Shaping a nanobody against a bacterial UPF0235 protein

The surface this nanobody covers combines a helix carrying both acidic and greasy side chains, nearby strands, and a proline-rich tail. It belongs to the bacterial UPF0235 protein ENP96_06665. Every structure and outcome here comes from computer modelling, and none has been checked in the laboratory.

Target sequence: MAPRVPQSRSETIRLAIRVQPGAAKNEVTGYHGDALKVRLRARAQEGAANDALLRFLAELFRLPRSAIEILHGHASRDKLIAIHTQDPERVLETLQRLLPESQPLRVAPAARPPKP

Starting nanobody: QVQLVESGGGLVQAGGSLRLSCTASGRTSNLALMAWFRQAPGKEREFLATVLWLSGRTYYMDSVKGRFTISRDKGKNTVYLQMDSLKPEDTAVYYCTAELFSGVFKPYWGQGTQVTVSS

Predicted complex (target, then binder):
């Protein structure tokens, strides 16, 4: 058996995010369907909103800006974000703390189960 | 990519206990968390508890905290729900879910297992 390489430390987390620009402050406000809803102070202009989102997420997760990228939805409020990290559970724990309800992390509050 | 199989449901008297199991198979090297939901007849699906896969850290809804315990065995790719002090209102189909780091908030679902608590 080959020696185990510690590959669980370097992961890409994909988050679906719904952006609401023009807000009074940057904040995570909970779920919007399957997406995490994020309010941003930035104007509703694509470049400003995208820059603000990536800076906010980098600060939030304590990661370099280069670790966070938009995979899809550059011109849309519905974005798919990649987070590259050697500590993926720290990202999940941060998300848990940011949920607006004082409730445990929920993975699919609106999703339907597969039919039996 | 990931298949989930629940077991351990059944009929139990109020005040009794059951332990549910759910085993994940397929492409499981990237598991981020597993969780339990339930759905009672005529009601919406309810989140119960989550376990983070790497650390084993757990989170519970207030309605079941103190009575239900989620845990996992990484070697068996299995999550458990120990349910104590069961009440008739716990009667439901119980579902396990799993999420991968590549798709957080995009869960895989099991088929469910029936739990019936008689008074």
């Amino acid at each position: 058996m080959a020696p185990r390489v510690p590959q669980s430390r370097s992961e890409t987390i994909r988050l679906a995010i719904r952006v609401q620009p023009g807000a009074a402050k940057n904040e995570v406000t909970g779920y919007h369907g399957d997406a995490l809803k994020v309010r941003l102070r930035a104007r509703a202009q694509e470049g400003a909103a995208n820059d603000a989102l990536l800076r906010f997420l980098a600060e939030l997760f304590r990661l370099p800006r280069s670790a966070i990228e938009i995979l899809h939805g550059h011109a849309s409020r519905d974005k798919l974000i990649a987070i590259h990290t050697q500590d993926p559970e720290r990202v999940l724990e941060t998300l848990q703390r940011l949920l607006p309800e004082s409730q445990p992390l929920r993975v699919a509050p609106a999703a339907r189960p597969p039919k039996p | 990519q990931v298949q989930l199989v629940e077991s351990g449901g059944g009929l139990v008297q109020a005040g009794g206990s059951l332990r549910l199991s759910c085993t994940a198979s397929g492409r499981t090297s990237n598991l981020a968390l597993m969780a339990w939901f339930r759905q009672a007849p005529g009601k919406e699906r309810e989140f119960l508890a989550t376990v983070l896969w790497l650390s084993g850290r757990t989170y519970y809804m207030d309605s079941v905290k103190g009575r239900f315990t989620i845990s996992r065995d990484k070697g068996k790719n299995t999550v458990y729900l120990q349910m104590d002090s069961l009440k008739p209102e716990d009667t439901a189909v119980y579902y396990c879910t799993a999420e991968l780091f590549s798709g957080v908030f995009k869960p895989y679902w099991g088929q469910g297992t029936q739990v019936t608590v008689s008074s």

Residues are numbered sequentially along each chain, not by an antibody scheme. Each trial alters the binder and is compared with the working design, the best so far.

1. What follows from changing leucine 52 to phenylalanine and glutamate 99 to glutamine? Leu52, in CDR2, rests against the target's Glu89 and Leu92, and Glu99, in CDR3, against its Val107. Prediction: The pair is predicted to strengthen binding and joins the working design. Phe52 keeps both helix contacts, Gln99 only grazes the tail, and the binder's Phe105 gains target Leu36. A broader ring or the removal of a charge could be responsible.

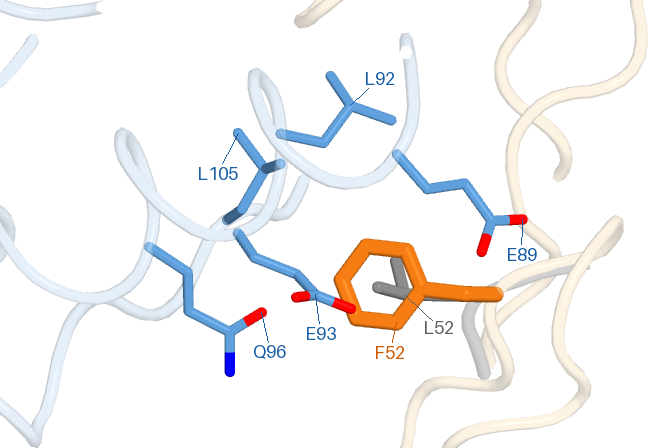
Leucine 52 to phenylalanine near Glu89 and Leu92, with the old side chain gray, the new one orange and target residues blue. Dashes in these pictures mark polar contacts in a single prediction; the text goes by what most predictions agree on, which may be fewer bonds.

2. How does phenylalanine 101 to tyrosine fare? This CDR3 ring lies against target Glu11, Ile13, Pro88 and Leu92, while its backbone hydrogen-bonds to that of Arg14. Prediction: Modelled binding strengthens, so Tyr101 is carried forward. It keeps the same partners, and the binder's Val104 loses target Leu15, so the contacts do not explain the gain.

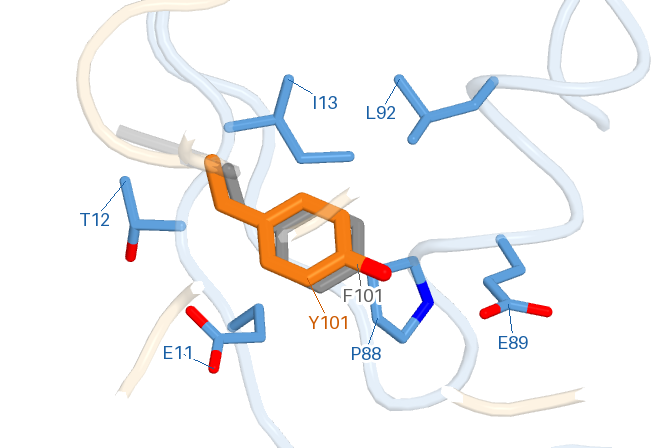
Phenylalanine 101 to tyrosine among target Glu11, Ile13, Pro88 and Leu92.

3. What about proline 107 to tryptophan? This CDR3 proline sits against the target's Val107. Prediction: The replacement is predicted to weaken binding greatly, leaving no reliable placement for the binder. Proline's rigidity may shape the loop, or tryptophan may simply be too large.

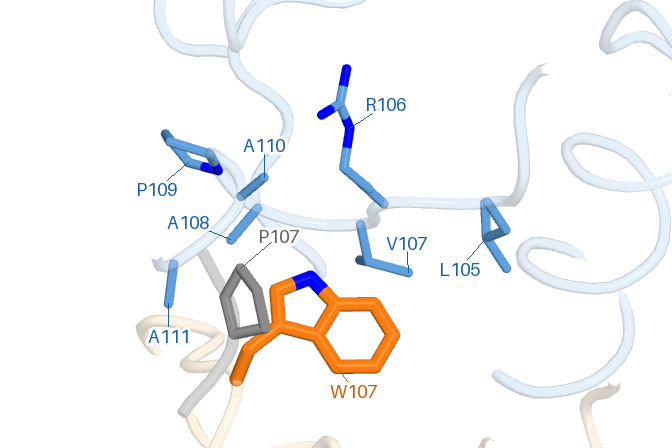
Proline 107 to tryptophan beside target Arg106, Val107 and Ala108.

4. What comes of leucine 33 to phenylalanine? Leu33, in CDR1, touches the target's Leu105. Prediction: Weaker binding is expected. The ring adds target Leu92, but the binder's Tyr101 loses Ile13 and its backbone bond to Arg14, and Leu54 loses target Arg9. The extra bulk may nudge the neighbouring loops out of position.

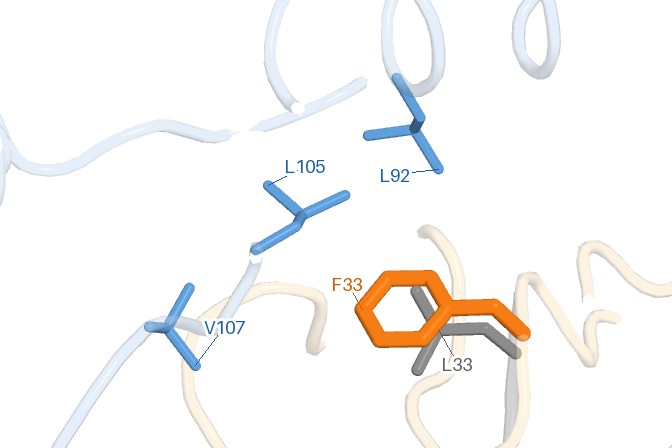
Leucine 33 to phenylalanine near target Leu92, Leu105 and Val107.

5. What happens with phenylalanine 52 to tryptophan and phenylalanine 105 to tryptophan? Phe52 covers target Glu89, Leu92 and Glu93, while Phe105, in CDR3, meets Leu15, Tyr31 and Leu36. Prediction: Together they are predicted to weaken binding sharply, and the complex becomes uncertain. Either site may lack room for a double ring.

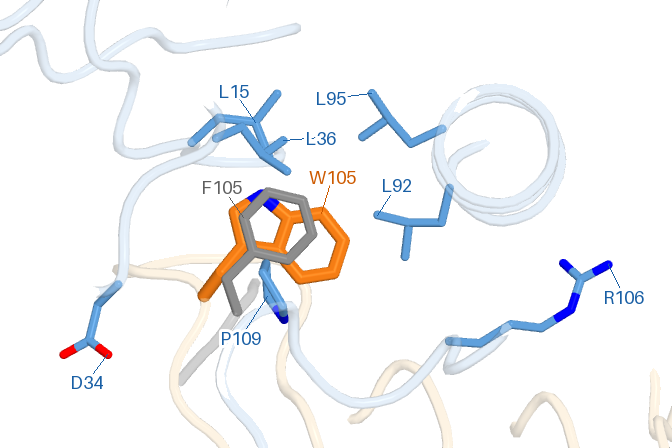
Phenylalanine 105 to tryptophan near target Leu15, Leu36 and Leu95.

6. Does serine 102 to asparagine matter? This CDR3 serine only brushes target Arg14. Prediction: Computed binding weakens. The binder shifts, Asn102 skims target Thr12, and Tyr101 loses both Ile13 and the backbone bond to Arg14. Leu33 also leaves target Leu105. A small residue here probably helps the loop lie along the target strand.

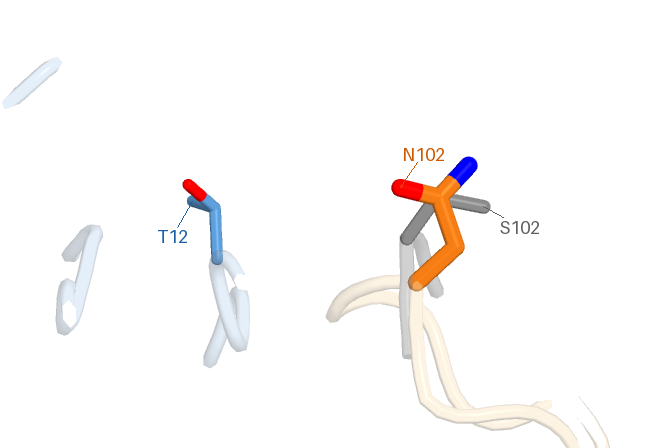
Serine 102 to asparagine next to target Thr12.

7. How does leucine 33 to proline turn out? The leucine leans on the target's Leu105. Prediction: It is predicted to weaken binding severely, and no dependable arrangement emerges. Proline restricts the backbone and cannot donate a hydrogen bond, which may distort the end of CDR1.

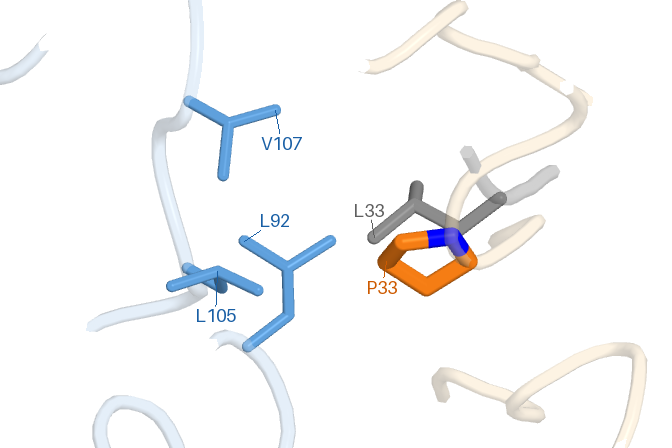
Leucine 33 to proline near target Leu92, Leu105 and Val107.

8. What do tyrosine 59 to threonine and tyrosine 101 to isoleucine do together? Tyr59, in CDR2, contacts target Gln96, and Tyr101 bridges the target's strand and helix. Prediction: The pair weakens predicted binding. The binder sits differently, with Thr59 against Glu93 and Ile101 retaining only Glu11 and Pro88, without the bond to Arg14. Losing either ring could contribute.

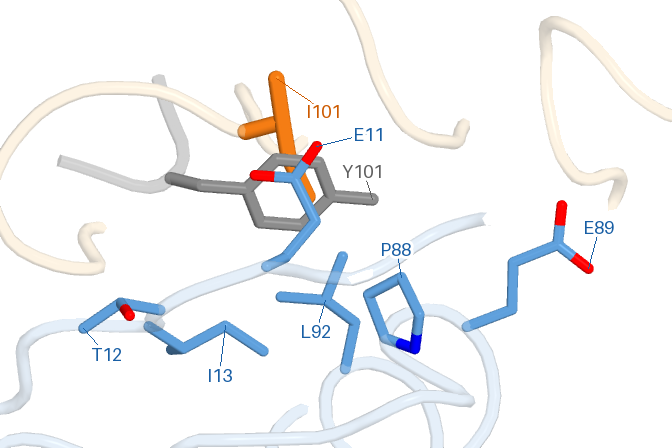
Tyrosine 101 to isoleucine among target Glu11, Ile13, Pro88 and Leu92.

9. What results from phenylalanine 52 to isoleucine with serine 55 to tryptophan? Phe52 lies on the target helix, and Ser55, also in CDR2, hydrogen-bonds to Glu89 through both backbone and side chain. Prediction: Binding is expected to be much weaker, with no trustworthy model of the complex. Trading the serine hydroxyl for a bulky ring may disrupt the hold on Glu89, though Ile52 could share the blame.

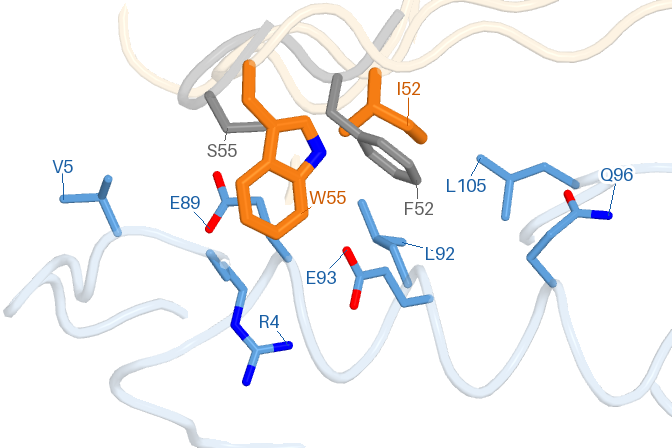
Serine 55 to tryptophan and phenylalanine 52 to isoleucine near target Glu89, Leu92 and Glu93.

10. What about alanine 32 to aspartate and tyrosine 101 to glycine? Ala32, in CDR1, lightly touches target Glu89 and Leu92, while Tyr101 reaches from Ile13 to Leu92. Prediction: These are predicted to weaken binding greatly, and the binder finds no convincing position. Aspartate may repel Glu89 and glycine removes the bridging ring, but their effects cannot be separated.

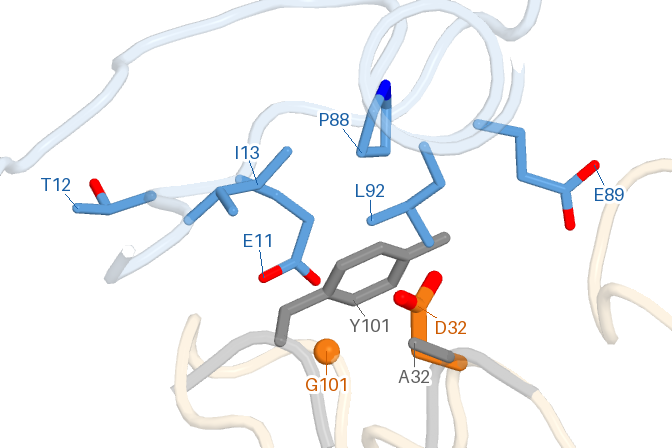
Tyrosine 101 to glycine and alanine 32 to aspartate, overlaid on the working design's pose near target Ile13, Glu89 and Leu92.

11. What does tyrosine 101 to isoleucine do alone? The tyrosine contacts target Glu11, Ile13, Pro88 and Leu92 and pairs with the Arg14 backbone. Prediction: Modelled binding weakens steeply, and the placement is unresolved. A short, branched side chain probably cannot span strand and helix as a ring does. Why trial 8, which included this replacement, suffers less is unclear.

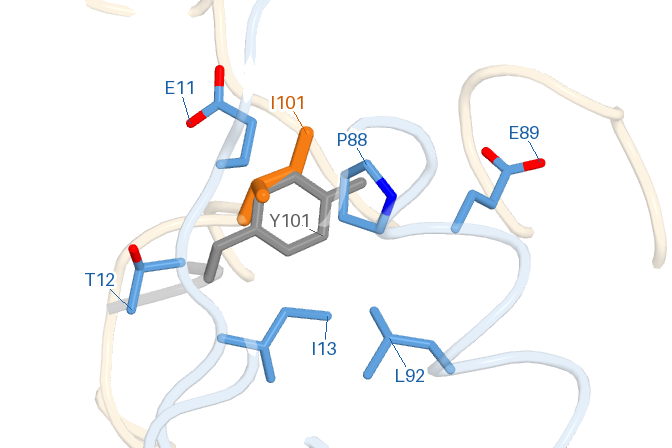
Tyrosine 101 to isoleucine beside target Glu11, Ile13, Pro88 and Leu92.

12. How does arginine 57 to serine fare? Arg57, in CDR2, forms a salt bridge with target Glu93. Prediction: The change is predicted to weaken binding. Ser57 hydrogen-bonds to Glu93, but the binder shifts and CDR3 loses contacts with target Arg14, Tyr31 and Leu92. A short, neutral group seems a poor substitute for the charge pair.

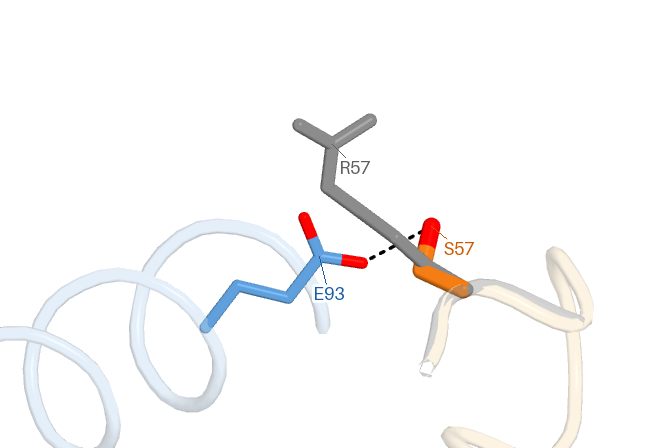
Arginine 57 to serine at target Glu93, with the old binder overlaid on the new pose.

13. What follows from glycine 103 to phenylalanine and phenylalanine 105 to leucine? In CDR3, Gly103 grazes target Arg14, and Phe105 meets Leu15, Tyr31 and Leu36. Prediction: The pair is predicted to strengthen binding greatly, and both enter the working design. Phe103 rests on target Ala16, while Leu105 keeps the old partners and adds Ala35. The binder's Ala32, Leu54 and Arg57 gain target Leu92, Gln7 and Arg4, respectively. The loop probably fits the hydrophobic strand surface better, though neither replacement can be credited alone.

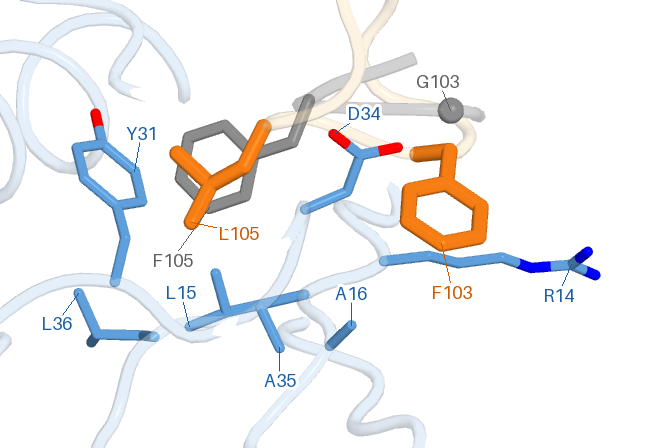
Phenylalanine 105 to leucine and glycine 103 to phenylalanine near target Leu15, Ala16, Tyr31, Ala35 and Leu36.

14. What happens with leucine 54 to isoleucine and tyrosine 101 to aspartate? Leu54, in CDR2, touches target Gln7, Arg9 and Glu89, and Tyr101 sits between Glu11, Ile13, Pro88 and Leu92. Prediction: Far weaker binding is computed, with no credible docking. A negative charge beside Glu11 and hydrophobic residues is a plausible cause, although Ile54 may contribute.

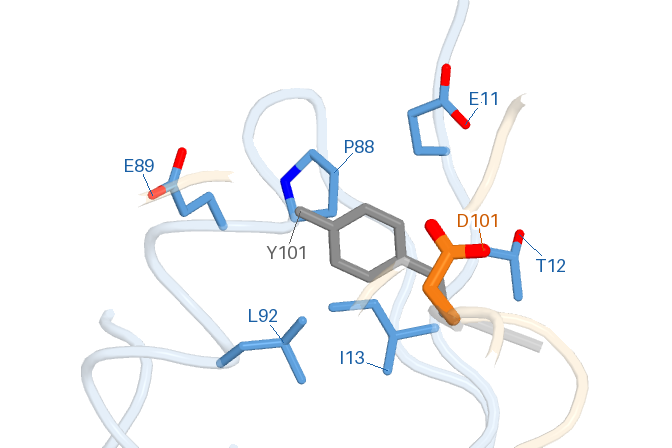
Tyrosine 101 to aspartate among target Glu11, Ile13, Pro88 and Leu92.

15. What comes of phenylalanine 103 to glutamine with leucine 105 to glycine? Phe103 covers target Ala16, and Leu105 nestles among Leu15, Tyr31, Ala35 and Leu36. Prediction: They are predicted to weaken binding markedly. Gln103 has no lasting partner and Gly105 only skims target Val107. New contacts elsewhere apparently cannot repay the lost hydrophobic burial.

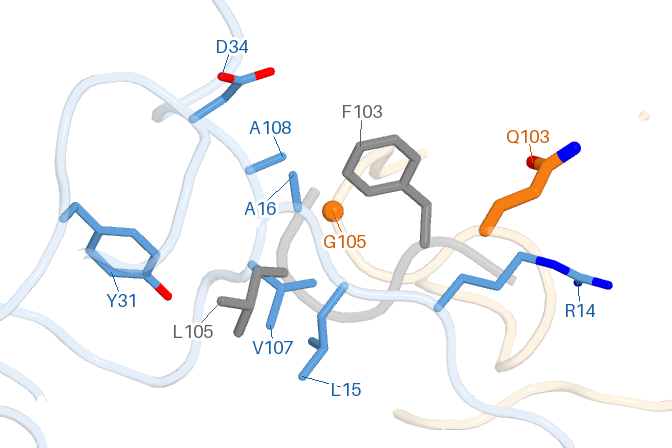
Leucine 105 to glycine and phenylalanine 103 to glutamine near target Leu15, Ala16 and Tyr31.

16. And leucine 105 to isoleucine? The binder's leucine contacts target Leu15, Tyr31, Ala35 and Leu36. Prediction: Predicted binding weakens greatly. Ile105 reaches only Asp34 and Ala35, and CDR2 loses target Arg4, Gln7 and Arg9. The two side chains are equal in size, so branching next to the backbone probably keeps isoleucine out of the hydrophobic patch.

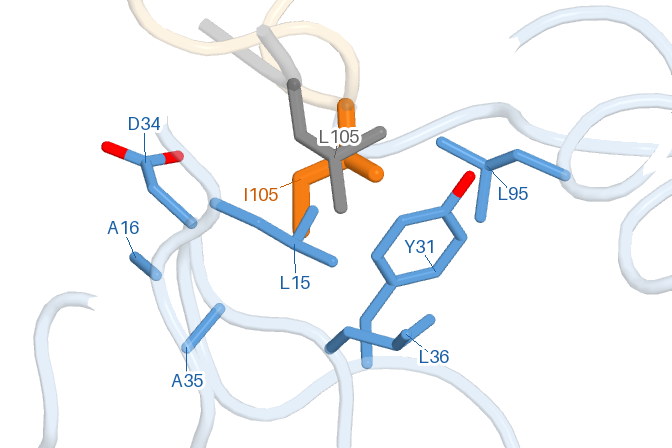
Leucine 105 to isoleucine near target Leu15, Tyr31, Asp34, Ala35 and Leu36.

17. What does asparagine 30 to lysine do? Asn30, in CDR1, makes glancing contact with target Glu11. Prediction: Binding is predicted to stay about the same, and Asn30 is kept. Lys30 forms a salt bridge with Glu11, but such a pair may add little if water competes for both charges.

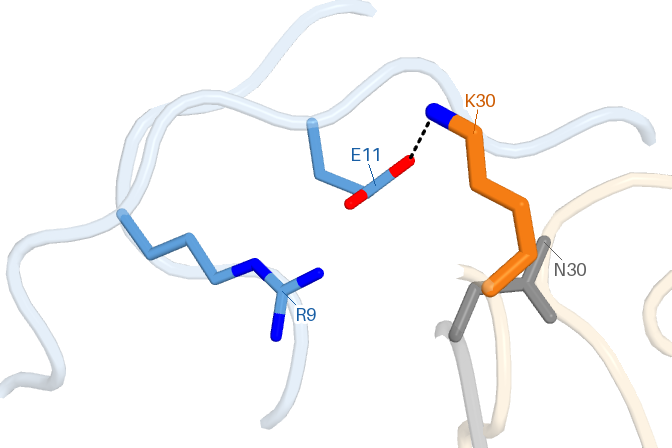
Asparagine 30 to lysine near target Arg9 and Glu11.

18. How about leucine 33 to isoleucine and phenylalanine 52 to tyrosine? Leu33 now just brushes target Leu92, and Phe52 lies on Glu89, Leu92 and Glu93. Prediction: Computed binding is essentially unchanged, so neither is adopted. Ile33 remains in light contact, while Tyr52 gains a hydrogen bond to target Gln96 and loses Leu92, perhaps an even trade.

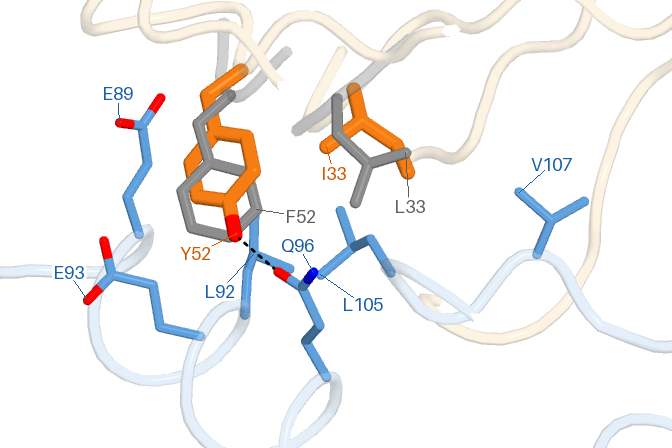
Phenylalanine 52 to tyrosine and leucine 33 to isoleucine near target Glu89, Leu92, Gln96 and Val107.

19. What results from leucine 54 to lysine and leucine 105 to glycine? Leu54 touches target Gln7, Arg9 and Glu89, and Leu105 occupies the patch around Leu15 and Leu36. Prediction: The pair is predicted to weaken binding substantially. The binder shifts, Lys54 retains only Glu89, and Gly105 merely grazes Asp34. Vacating the patch is a likely cause, but lysine could also be repelled by Arg9.

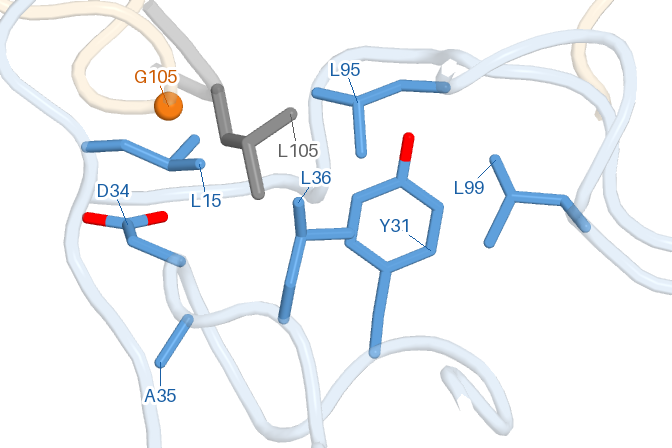
Leucine 105 to glycine near target Leu15, Tyr31, Ala35 and Leu36.

The best design is that of trial 13, carrying Phe52, Gln99, Tyr101, Phe103 and Leu105. It is predicted to bind far more strongly than the starting nanobody, with a confidently modelled interface.

Final sequence: QVQLVESGGGLVQAGGSLRLSCTASGRTSNLALMAWFRQAPGKEREFLATVFWLSGRTYYMDSVKGRFTISRDKGKNTVYLQMDSLKPEDTAVYYCTAQLYSFVLKPYWGQGTQVTVSS

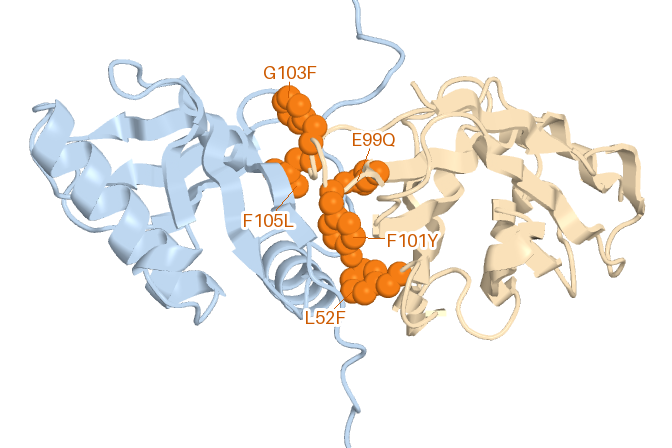
The final complex, with the target pale blue, the binder pale orange and side chains that differ from the start as orange spheres.

Against this target, the predictions favor a CDR3 that lies along the strand, with binder residues 101 and 104 hydrogen-bonding to the Arg14 backbone. They favor an aromatic ring at 101, preferably tyrosine, a small serine at 102, and proline over tryptophan at 107. Phenylalanine at 103, over target Ala16, does best together with leucine at 105, set among target Leu15, Tyr31, Ala35 and Leu36.

On the target helix, the predictions favor binder phenylalanine or tyrosine at 52, Leu54 and Ser55 hydrogen-bonding to Glu89, and Arg57 paired with Glu93. Framework Phe37 and Phe47 hold the tail at target Pro104. They disfavor losing the ring at 101, isoleucine or glycine at 105, and phenylalanine or proline at 33. Every variant that introduces tryptophan fares poorly, and an added salt bridge to Glu11 brings no predicted gain.